# Minibinder design against the pyruvate dehydrogenase acetyltransferase of Tritonibacter horizontis

The target is the dihydrolipoyllysine-residue acetyltransferase component of the pyruvate dehydrogenase complex from Tritonibacter horizontis, possibly a single domain of it.

Target sequence: MYQGRDFEEVKLDGMRKTIAARLTEAKQTIPHFYLRRDIQLDALLKFRGELNKQLEGRGVKLSVNDFIIKAVALALQSVPDANAVWAGDRVLKMKASDVAVAVAIEGGLFTPVLQDAEMKSLSALSSEMKDLAKRARDRKLAPHEYQGGAFAISNLGMFGIDNFDAIVNPPHAGILAVGSGVKKPVVGADGELTVATVMSVTMSVDHRVIDGAMGADLLKAIVDNLENPMVMLA

Starting binder sequence: MTPEQRAEREAYKQEANARWLRHGLTPEEVARVREIWDKVQPAMDEDDPDGEAAVVAAADPESKELFQRVVRRYFGVQ

Predicted structure:
């Protein structure tokens, strides 16, 4: 095809070939559908700041990610048909909100699973996540701790990435890509222009499991939880 | 940290650097990504997202872009 055009041939090493094959397979076999929402974090950031001040003496410091985990876990209970995995010839509808959270490690990624996340307090989720993340970085996770779950969270906001489209990790039905909180002009509830801290999220779904209406309902539930964080304590 | 734990962490760093080379980064680009990663790691270990963001924001634009490209690949982003 490129005969007669100048080019340099570059061979792929084994790891690059493996990554290319896995990404291609996921993209070719999973009919991805994407939904994006902007989330106003101002109430959440104020609430987190107040909680962390009071929790300081207990050795607990809540991250925004702890709230995102809880928000997703509760949303999967609100839209239970989305709390599902693709099993080839059937869909398995899960009862608990088992949420996988991507953790960057040296040279790679682990996705430890927070089981029963809808039933755990923010402090319990935070402590469990810190333990899982540390053990992931030390390569001390047992296989059952990073296998399973129905839905994943991938947060790159702390690395300055504003938004991205994540690839669904089979057999999960979806993944939430979370970007940085950025101050932006927005139109307030009264129609007036104001400034808010906005976090862009993109939900990637396996359209064989989560259709457009179900995906919209799930994402709305996540946004509502994060914009009204006190309701997540009820 | 025990000497064994320290040696394991160094082995993981060498494995990561080798993987970045295999993914097409030049040795200079690997060194730039390694510098940022090493600076971010303490904040990650302390669960300090503000510190993570500060390190990334302070990097020169070219090094920041390289680091973000590597992170995107790990998280399955195009």
């Amino acid at each position: 095809m490129y005969q007669g055009r100048d080019f340099e041939e570059v061979k792929l090493d084994g790891m690059r070939k493996t990554i290319a094959a896995r990404l291609t397979e996921a993209k070719q076999t999973i009919p991805h559908f994407y939904l994006r929402r902007d989330i106003q974090l101002d109430a959440l950031l104020k609430f987190r700041g107040e909680l962390n001040k009071q929790l300081e003496g207990r050795g607990v410091k809540l991250s925004v990610n702890d709230f995102i985990i809880k928000a997703v876990a509760l949303a999967l209970q609100s839209v239970p048909d989305a709390n599902a995995v693709w099993a080839g010839d059937r869909v398995l509808k899960m009862k608990a909100s088992d949420v996988a959270v991507a953790v960057a490690i040296e040279g790679g990624l682990f996705t430890p699973v927070l089981q029963d996340a809808e039933m755990k307090s923010l402090s319990a989720l935070s402590s469990e996540m810190k333990d899982l993340a540390k053990r992931a970085r030390d390569r001390k996770l047992a296989p059952h701790e990073y296998q399973g779950g129905a839905f994943a969270i991938s947060n790159l906001g702390m690395f300055g990435i504003d938004n991205f489209d994540a690839i669904v990790n089979p057999p999960h039905a979806g993944i939430l890509a979370v970007g940085s909180g950025v101050k932006k002009p927005v139109v307030g509830a009264d129609g007036e222009l104001t400034v808010a801290t906005v976090m862009s999220v993109t939900m990637s779904v396996d359209h064989r499991v989560i259709d457009g209406a179900m995906g919209a309902d799930l994402l709305k539930a996540i946004v509502d939880n994060l914009e009204n964080p006190m309701v997540m304590l009820a | 940290m025990t000497p064994e734990q320290r040696a394991e962490r160094e082995a993981y760093k060498q494995e990561a650097n080798a993987r970045w080379l295999r993914h097409g980064l030049t040795p200079e680009e690997v060194a730039r990504v390694r510098e940022i990663w090493d600076k971010v790691q303490p904040a990650m270990d302390e669960d300090d997202p503000d510190g993570e963001a500060a390190v990334v924001a302070a990097a020169d634009p070219e090094s920041k872009e390289l680091f973000q490209r590597v992170v995107r690949r790990y998280f399955g982003v195009q």

All structures and binding outcomes here are computed rather than measured.

## 1. Y12→D + D48→P + P49→D

With Y12→D + D48→P + P49→D, predicted binding diminishes. In helix 1 of the parent, Y12 rests against the target's E106 and R139, while D48 and P49 only graze the target. Losing the ring may matter, but the candidate has no reliable pose to confirm it.

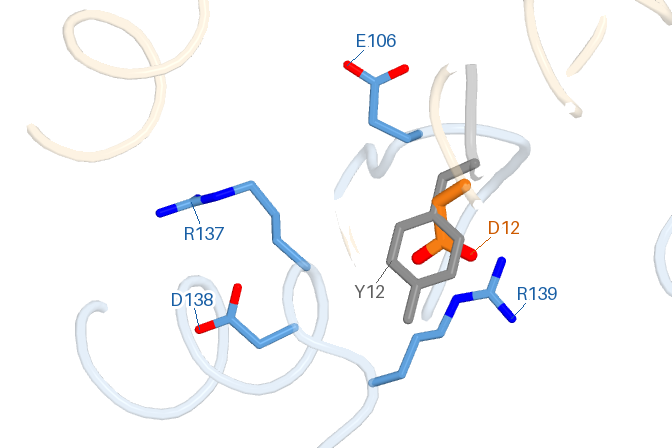
Y12→D near target E106, R137, D138 and R139, with the old side chain gray, the new one orange and target residues blue. In every panel, a dashed line is a polar contact in that particular model; some don't hold up in repeat predictions, and the text doesn't count them.

## 2. G24→Y

The G24→Y variant's engagement with the target likely fades sharply. This loop glycine has no lasting target contact, so lost contacts cannot explain the result. The loop may need glycine's flexibility or small size.

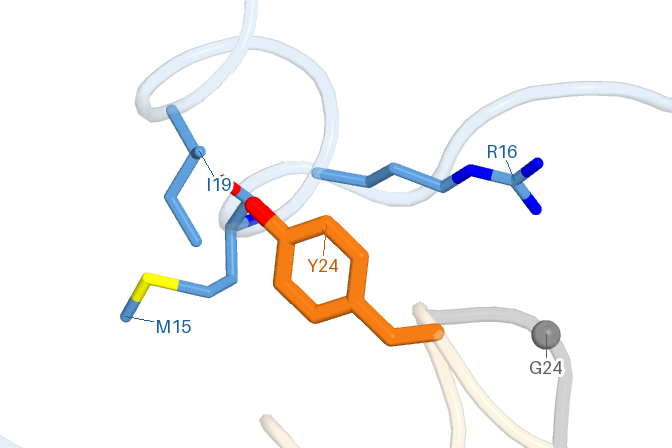
G24→Y overlaid on the parent's pose, near target M15, R16 and I19.

## 3. E8→Q + R34→L + F67→M

The E8→Q + R34→L + F67→M binder is predicted to fall far short of the parent. E8 is peripheral, but R34 in helix 2 forms a salt bridge with the target's E106, and F67 in helix 4 lies against its F159. Losing either the charge pair or the aromatic contact could be responsible.

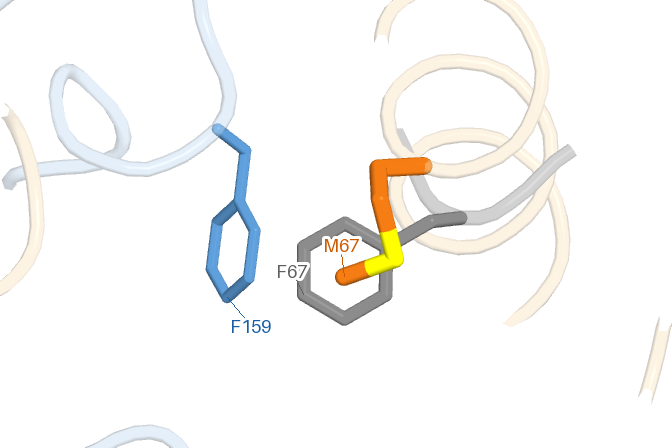
F67→M beside target F159.

## 4. R72→W

Modelling places R72→W far below the parent. The arginine, in helix 4, leans on the target's I161. The candidate's placement is uncertain, but a rigid indole may not fit where a flexible chain does.

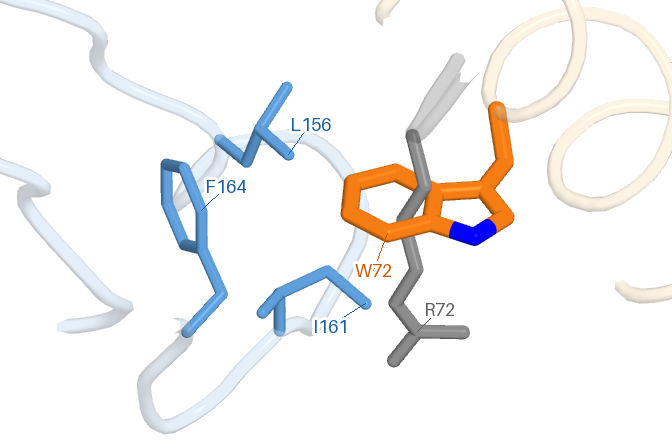
R72→W near target L156, I161 and F164.

## 5. K13→E + F67→V

With K13→E + F67→V, predicted binding drops steeply. K13 in helix 1 touches the target's E106, which a glutamate could repel, and valine may be too short to reach the target's F159. Neither effect is isolated.

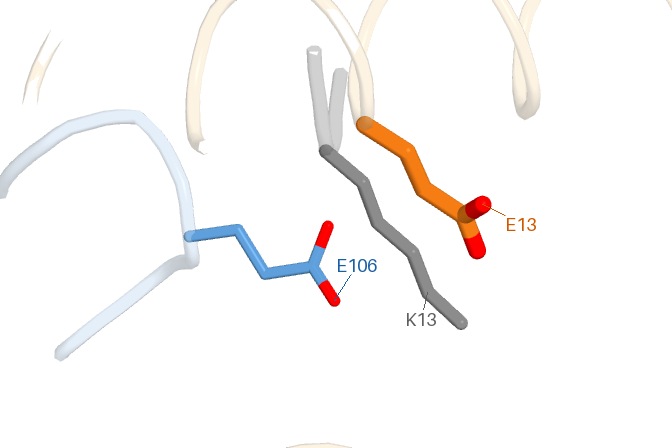
K13→E beside target E106.

## 6. Q68→M + G76→N + Q78→W

The Q68→M + G76→N + Q78→W variant likely engages the target far more weakly. Q68 in helix 4 hydrogen-bonds to the target backbone at F159 and G160, which methionine cannot replicate. In the binder's tail, G76 makes a backbone hydrogen bond with the target's I167 and Q78 hardly makes contact, so added bulk there may also interfere.

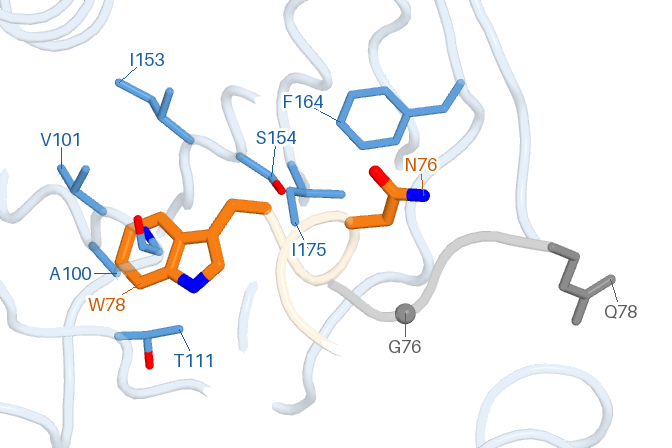
Q78→W and G76→N overlaid on the parent's pose, near target residues including A102, S154 and F164.

## 7. Q68→E

Q68→E is predicted to underperform the parent. Glutamate keeps glutamine's shape but cannot donate a hydrogen bond. No dependable pose emerges, though both replacements tried here are consistent with the target's F159–G160 backbone needing a donor.

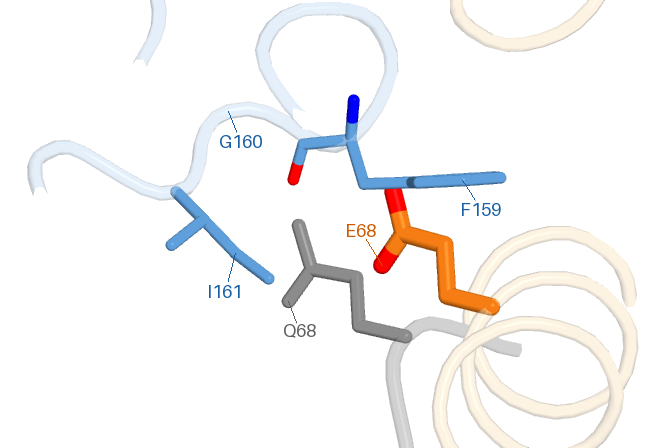
Q68→E beside target F159, G160 and I161.

## 8. H23→M + P49→F + A53→V

Modelling puts H23→M + P49→F + A53→V about level with the parent, which is retained. In helix 3, F49 and V53 both settle against the target's M158, but position 53 loses its backbone hydrogen bond to that residue. M23 gives up a faint contact with the target's R16, and contacts around its E106 reshuffle. Gains and losses may cancel.

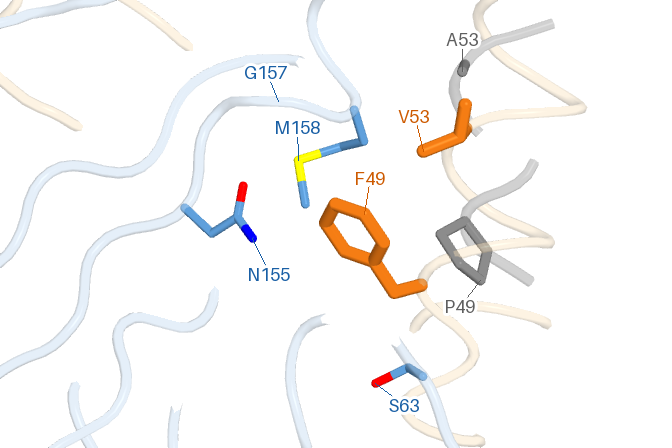
P49→F and A53→V near target S63, N155, G157 and M158.

## 9. W37→M + V77→L

With W37→M + V77→L, predicted binding is greatly diminished. W37 in helix 2 both covers and hydrogen-bonds to the target's E106, while V77 in the tail only brushes its D165. Losing the indole is the more obvious suspect, though it is not tested alone.

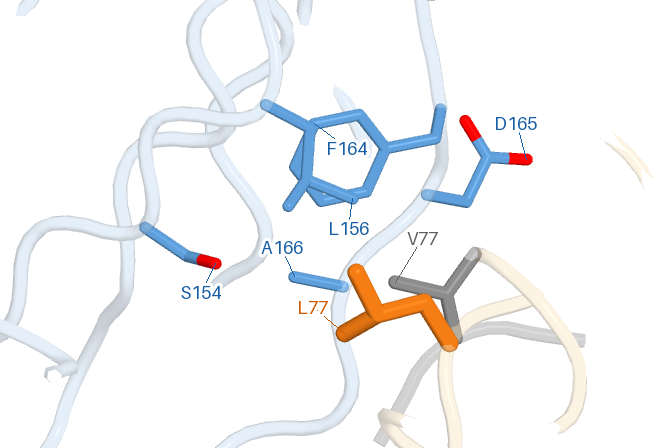
V77→L near target L156, F164, D165 and A166.

## 10. R9→K + R22→V + E52→D

The R9→K + R22→V + E52→D variant's engagement likely fades. R9 in helix 1 pairs with the target's D138, E52 in helix 3 rests on its M158, and R22 lies at the margin. Positions 9 and 52 keep their charges, so shorter reach may matter, but the pose is too uncertain to tell.

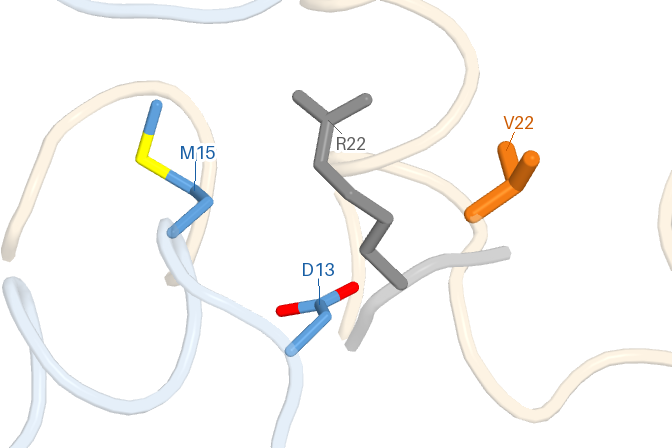
R22→V overlaid on the parent's pose, near target D13 and M15.

## 11. G76→F

G76→F is predicted to perform far worse than the parent. As with asparagine earlier, adding a side chain may crowd the tail or restrict the conformation that lets it bond to the target's I167 backbone.

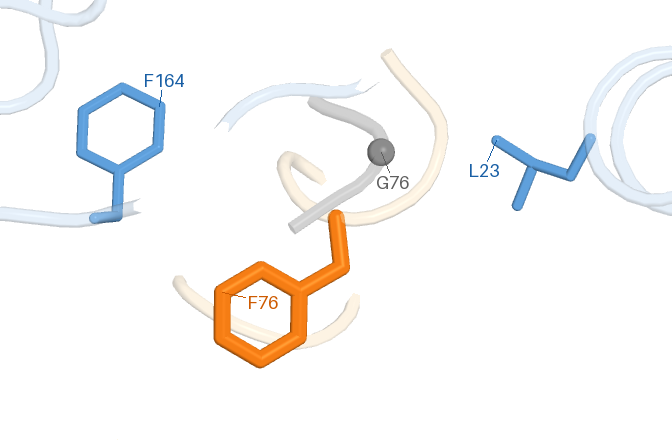
G76→F near target L23 and F164.

## 12. A53→K

Modelling places A53→K far above the parent, and it becomes the new parent. The lysine keeps the backbone hydrogen bond to the target's M158, lies along that residue, and reaches on to hydrogen-bond with the target's S180 and G181 backbone. A long chain with a polar tip seems to supply what alanine and valine cannot. Helix 1 contacts also change, with E15 now pairing with the target's R139.

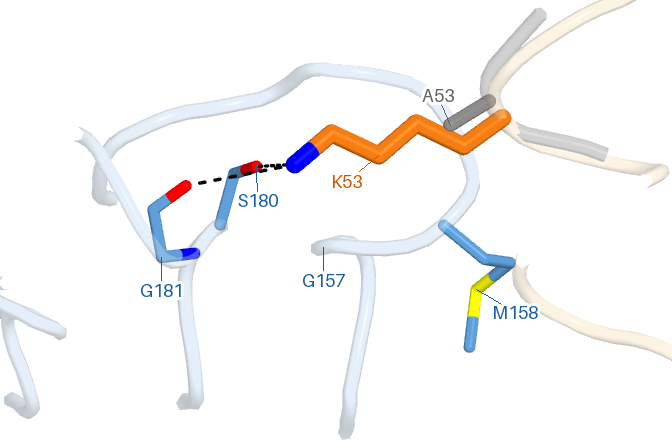
A53→K among target G157, M158, S180 and G181.

## 13. D47→L + D50→I + F75→L

With D47→L + D50→I + F75→L, predicted binding falls sharply. F75 in helix 4 covers a largely nonpolar patch of target A102, A104, L109, S154 and L156, which branched leucine may fit poorly. The candidate also loses acidic side chains at D47, against the target's K130, and D50, near its R48, so the cause is unresolved.

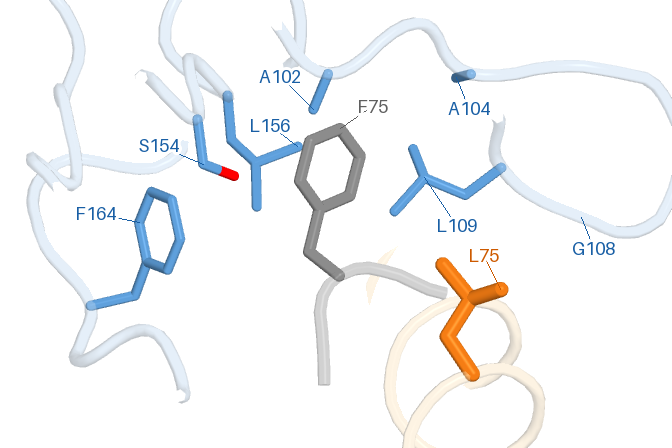
F75→L overlaid on the parent's pose, near target A102, A104, L109 and L156.

## 14. F67→M + Y74→F + V77→I

The F67→M + Y74→F + V77→I variant's engagement likely weakens greatly. Y74 in helix 4 loses the hydroxyl available for its hydrogen bond to the target's G107 backbone, and V77, now against the target's L23, grows bulkier. Every candidate replacing F67 fares badly, although each carries other mutations.

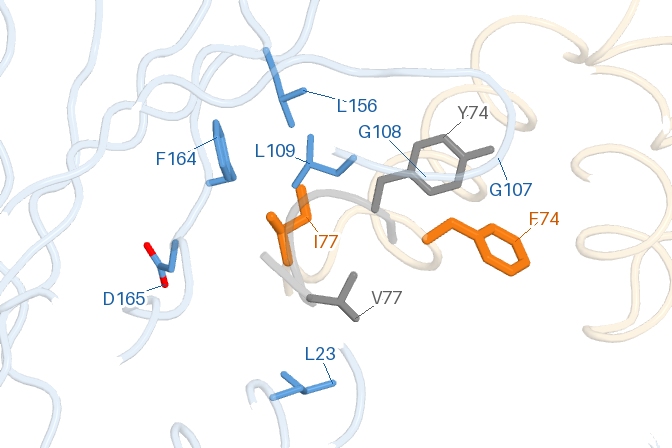
V77→I and Y74→F overlaid on the parent's pose, near target L23, G107, G108 and F164.

## 15. Y12→R + R19→Q + Q41→R

Y12→R + R19→Q + Q41→R is predicted to outperform the parent and is carried forward. R41 in helix 2 turns a marginal position into one that lies along the target's R137 and forms a salt bridge with its D138. In helix 1, Q19 keeps the hydrogen bond to the target's G107 backbone but gives up a salt bridge with its D13, and R12 stays against its R139. Both new arginines sit near like charges, so the added packing and D138 pairing may outweigh some repulsion.

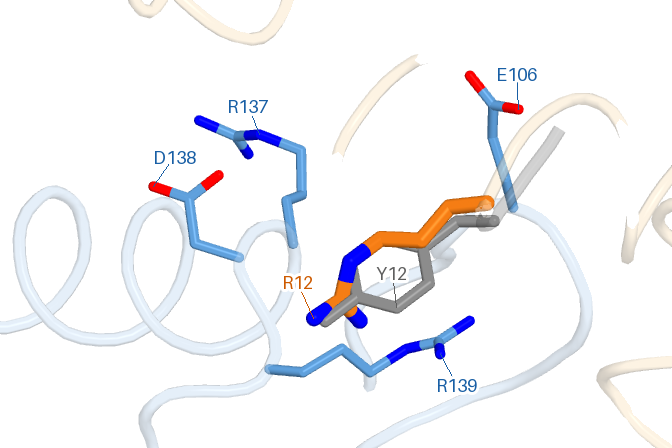
Y12→R near target E106, R137, D138 and R139.

## 16. Y74→D + F75→M

Modelling places Y74→D + F75→M above the parent, and both mutations are kept. D74 preserves the hydrogen bond to the target's G107 backbone, suggesting that polarity matters more here than a ring. M75 covers less of the nonpolar patch but still meets target A104, L109 and L156.

The smaller side chains may let the binder's end settle differently: R72 and Q78 gain hydrogen bonds to the target backbone at N163 and D165, and V77 meets the target's A166. Meanwhile, W37 loses its hydrogen bond to the target's E106.

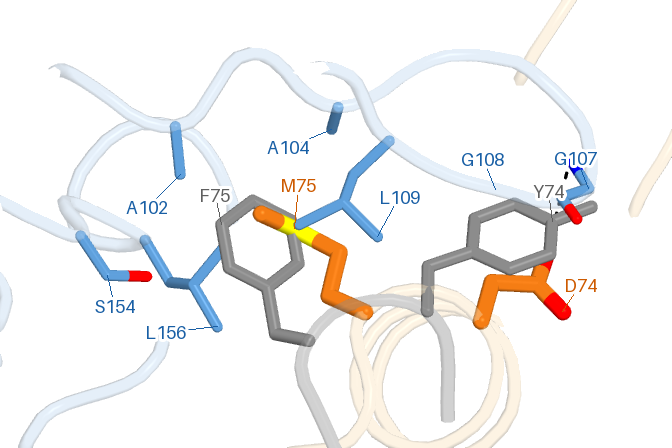
F75→M and Y74→D near target A104, G107, L109 and L156.

## 17. K13→N + R41→A

With K13→N + R41→A, predicted binding diminishes. Position 13 only skims the target's E106 before and after, whereas A41 loses the contacts with its R137 and D138. R12 picks up a salt bridge to the target's D138, apparently without compensating. This points to R41, though it is not isolated.

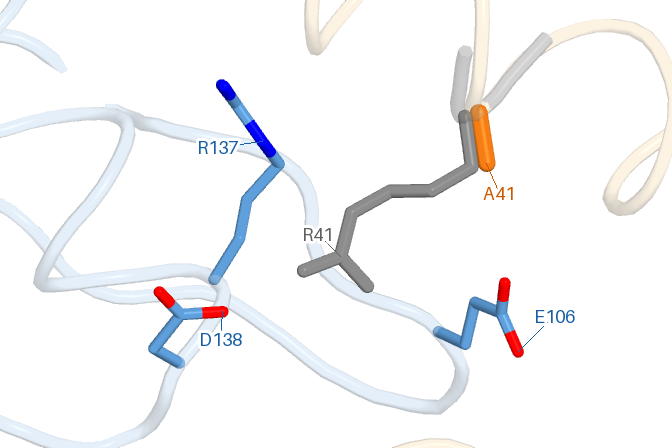
R41→A near target E106, R137 and D138.

## 18. D47→L

The D47→L variant's engagement likely fades sharply. Both side chains rest on the target's K130, so the contacts do not explain the drop. Aspartate, which forms a salt bridge there in the starting design, may offer charge complementarity or stabilize the binder's loop. This mutation alone could account for candidate 13's result.

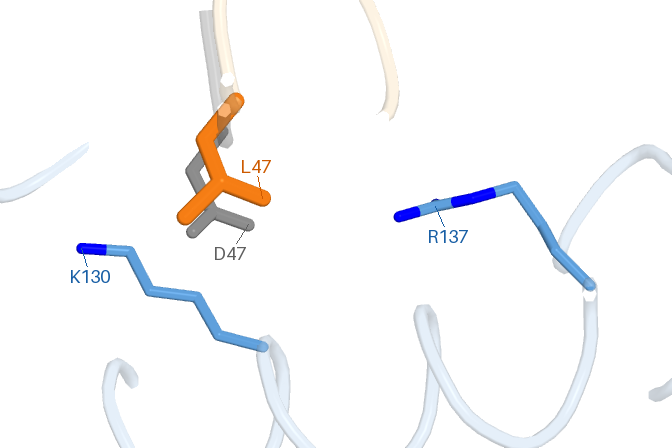
D47→L near target K130 and R137.

## The best design and what the target favors

The best design is candidate 16, carrying Y12→R + R19→Q + Q41→R + A53→K + Y74→D + F75→M. It has a confidently modelled interface and is predicted to bind far better than the start.

Final binder sequence: MTPEQRAEREARKQEANAQWLRHGLTPEEVARVREIWDKVRPAMDEDDPDGEKAVVAAADPESKELFQRVVRRDMGVQ

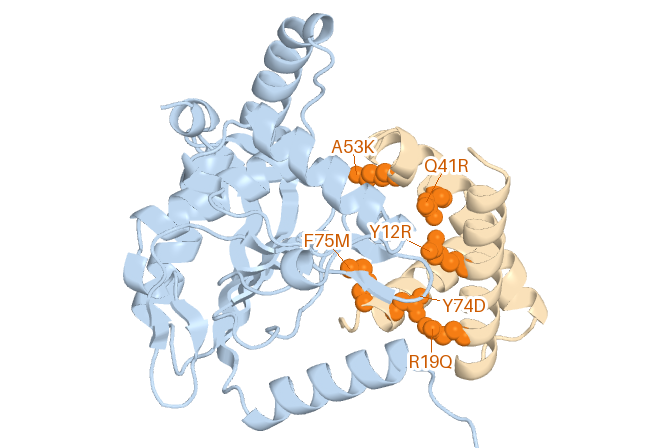
The final complex, with the target pale blue, the binder pale orange and side chains that differ from the start as orange spheres.

The predictions favor a binder that grips the target's L156–I161 loop with both nonpolar packing and backbone hydrogen bonds. Binder V56, F67 and V71 gather around the target's F159, and Q68 supplies a donor to its backbone. Lysine at 53, reaching past target M158 to S180 and G181, is the clearest single gain.

Around the target's A104–L109 stretch, the favored binder has W37 for packing, R34 to pair with target E106, polar groups at 19 and 74 for the target's G107 backbone, and a nonpolar residue at 75, where methionine serves alongside D74. Arginines at 9 and 41 pair with the target's D138, and aspartate is preferred at 47, beside its K130. Most of these preferences rest on contacts and combined mutations.

The single mutations give the firmest warnings: the predictions disfavor aromatic residues in place of G24 or G76, tryptophan at 72, glutamate at 68 and leucine at 47.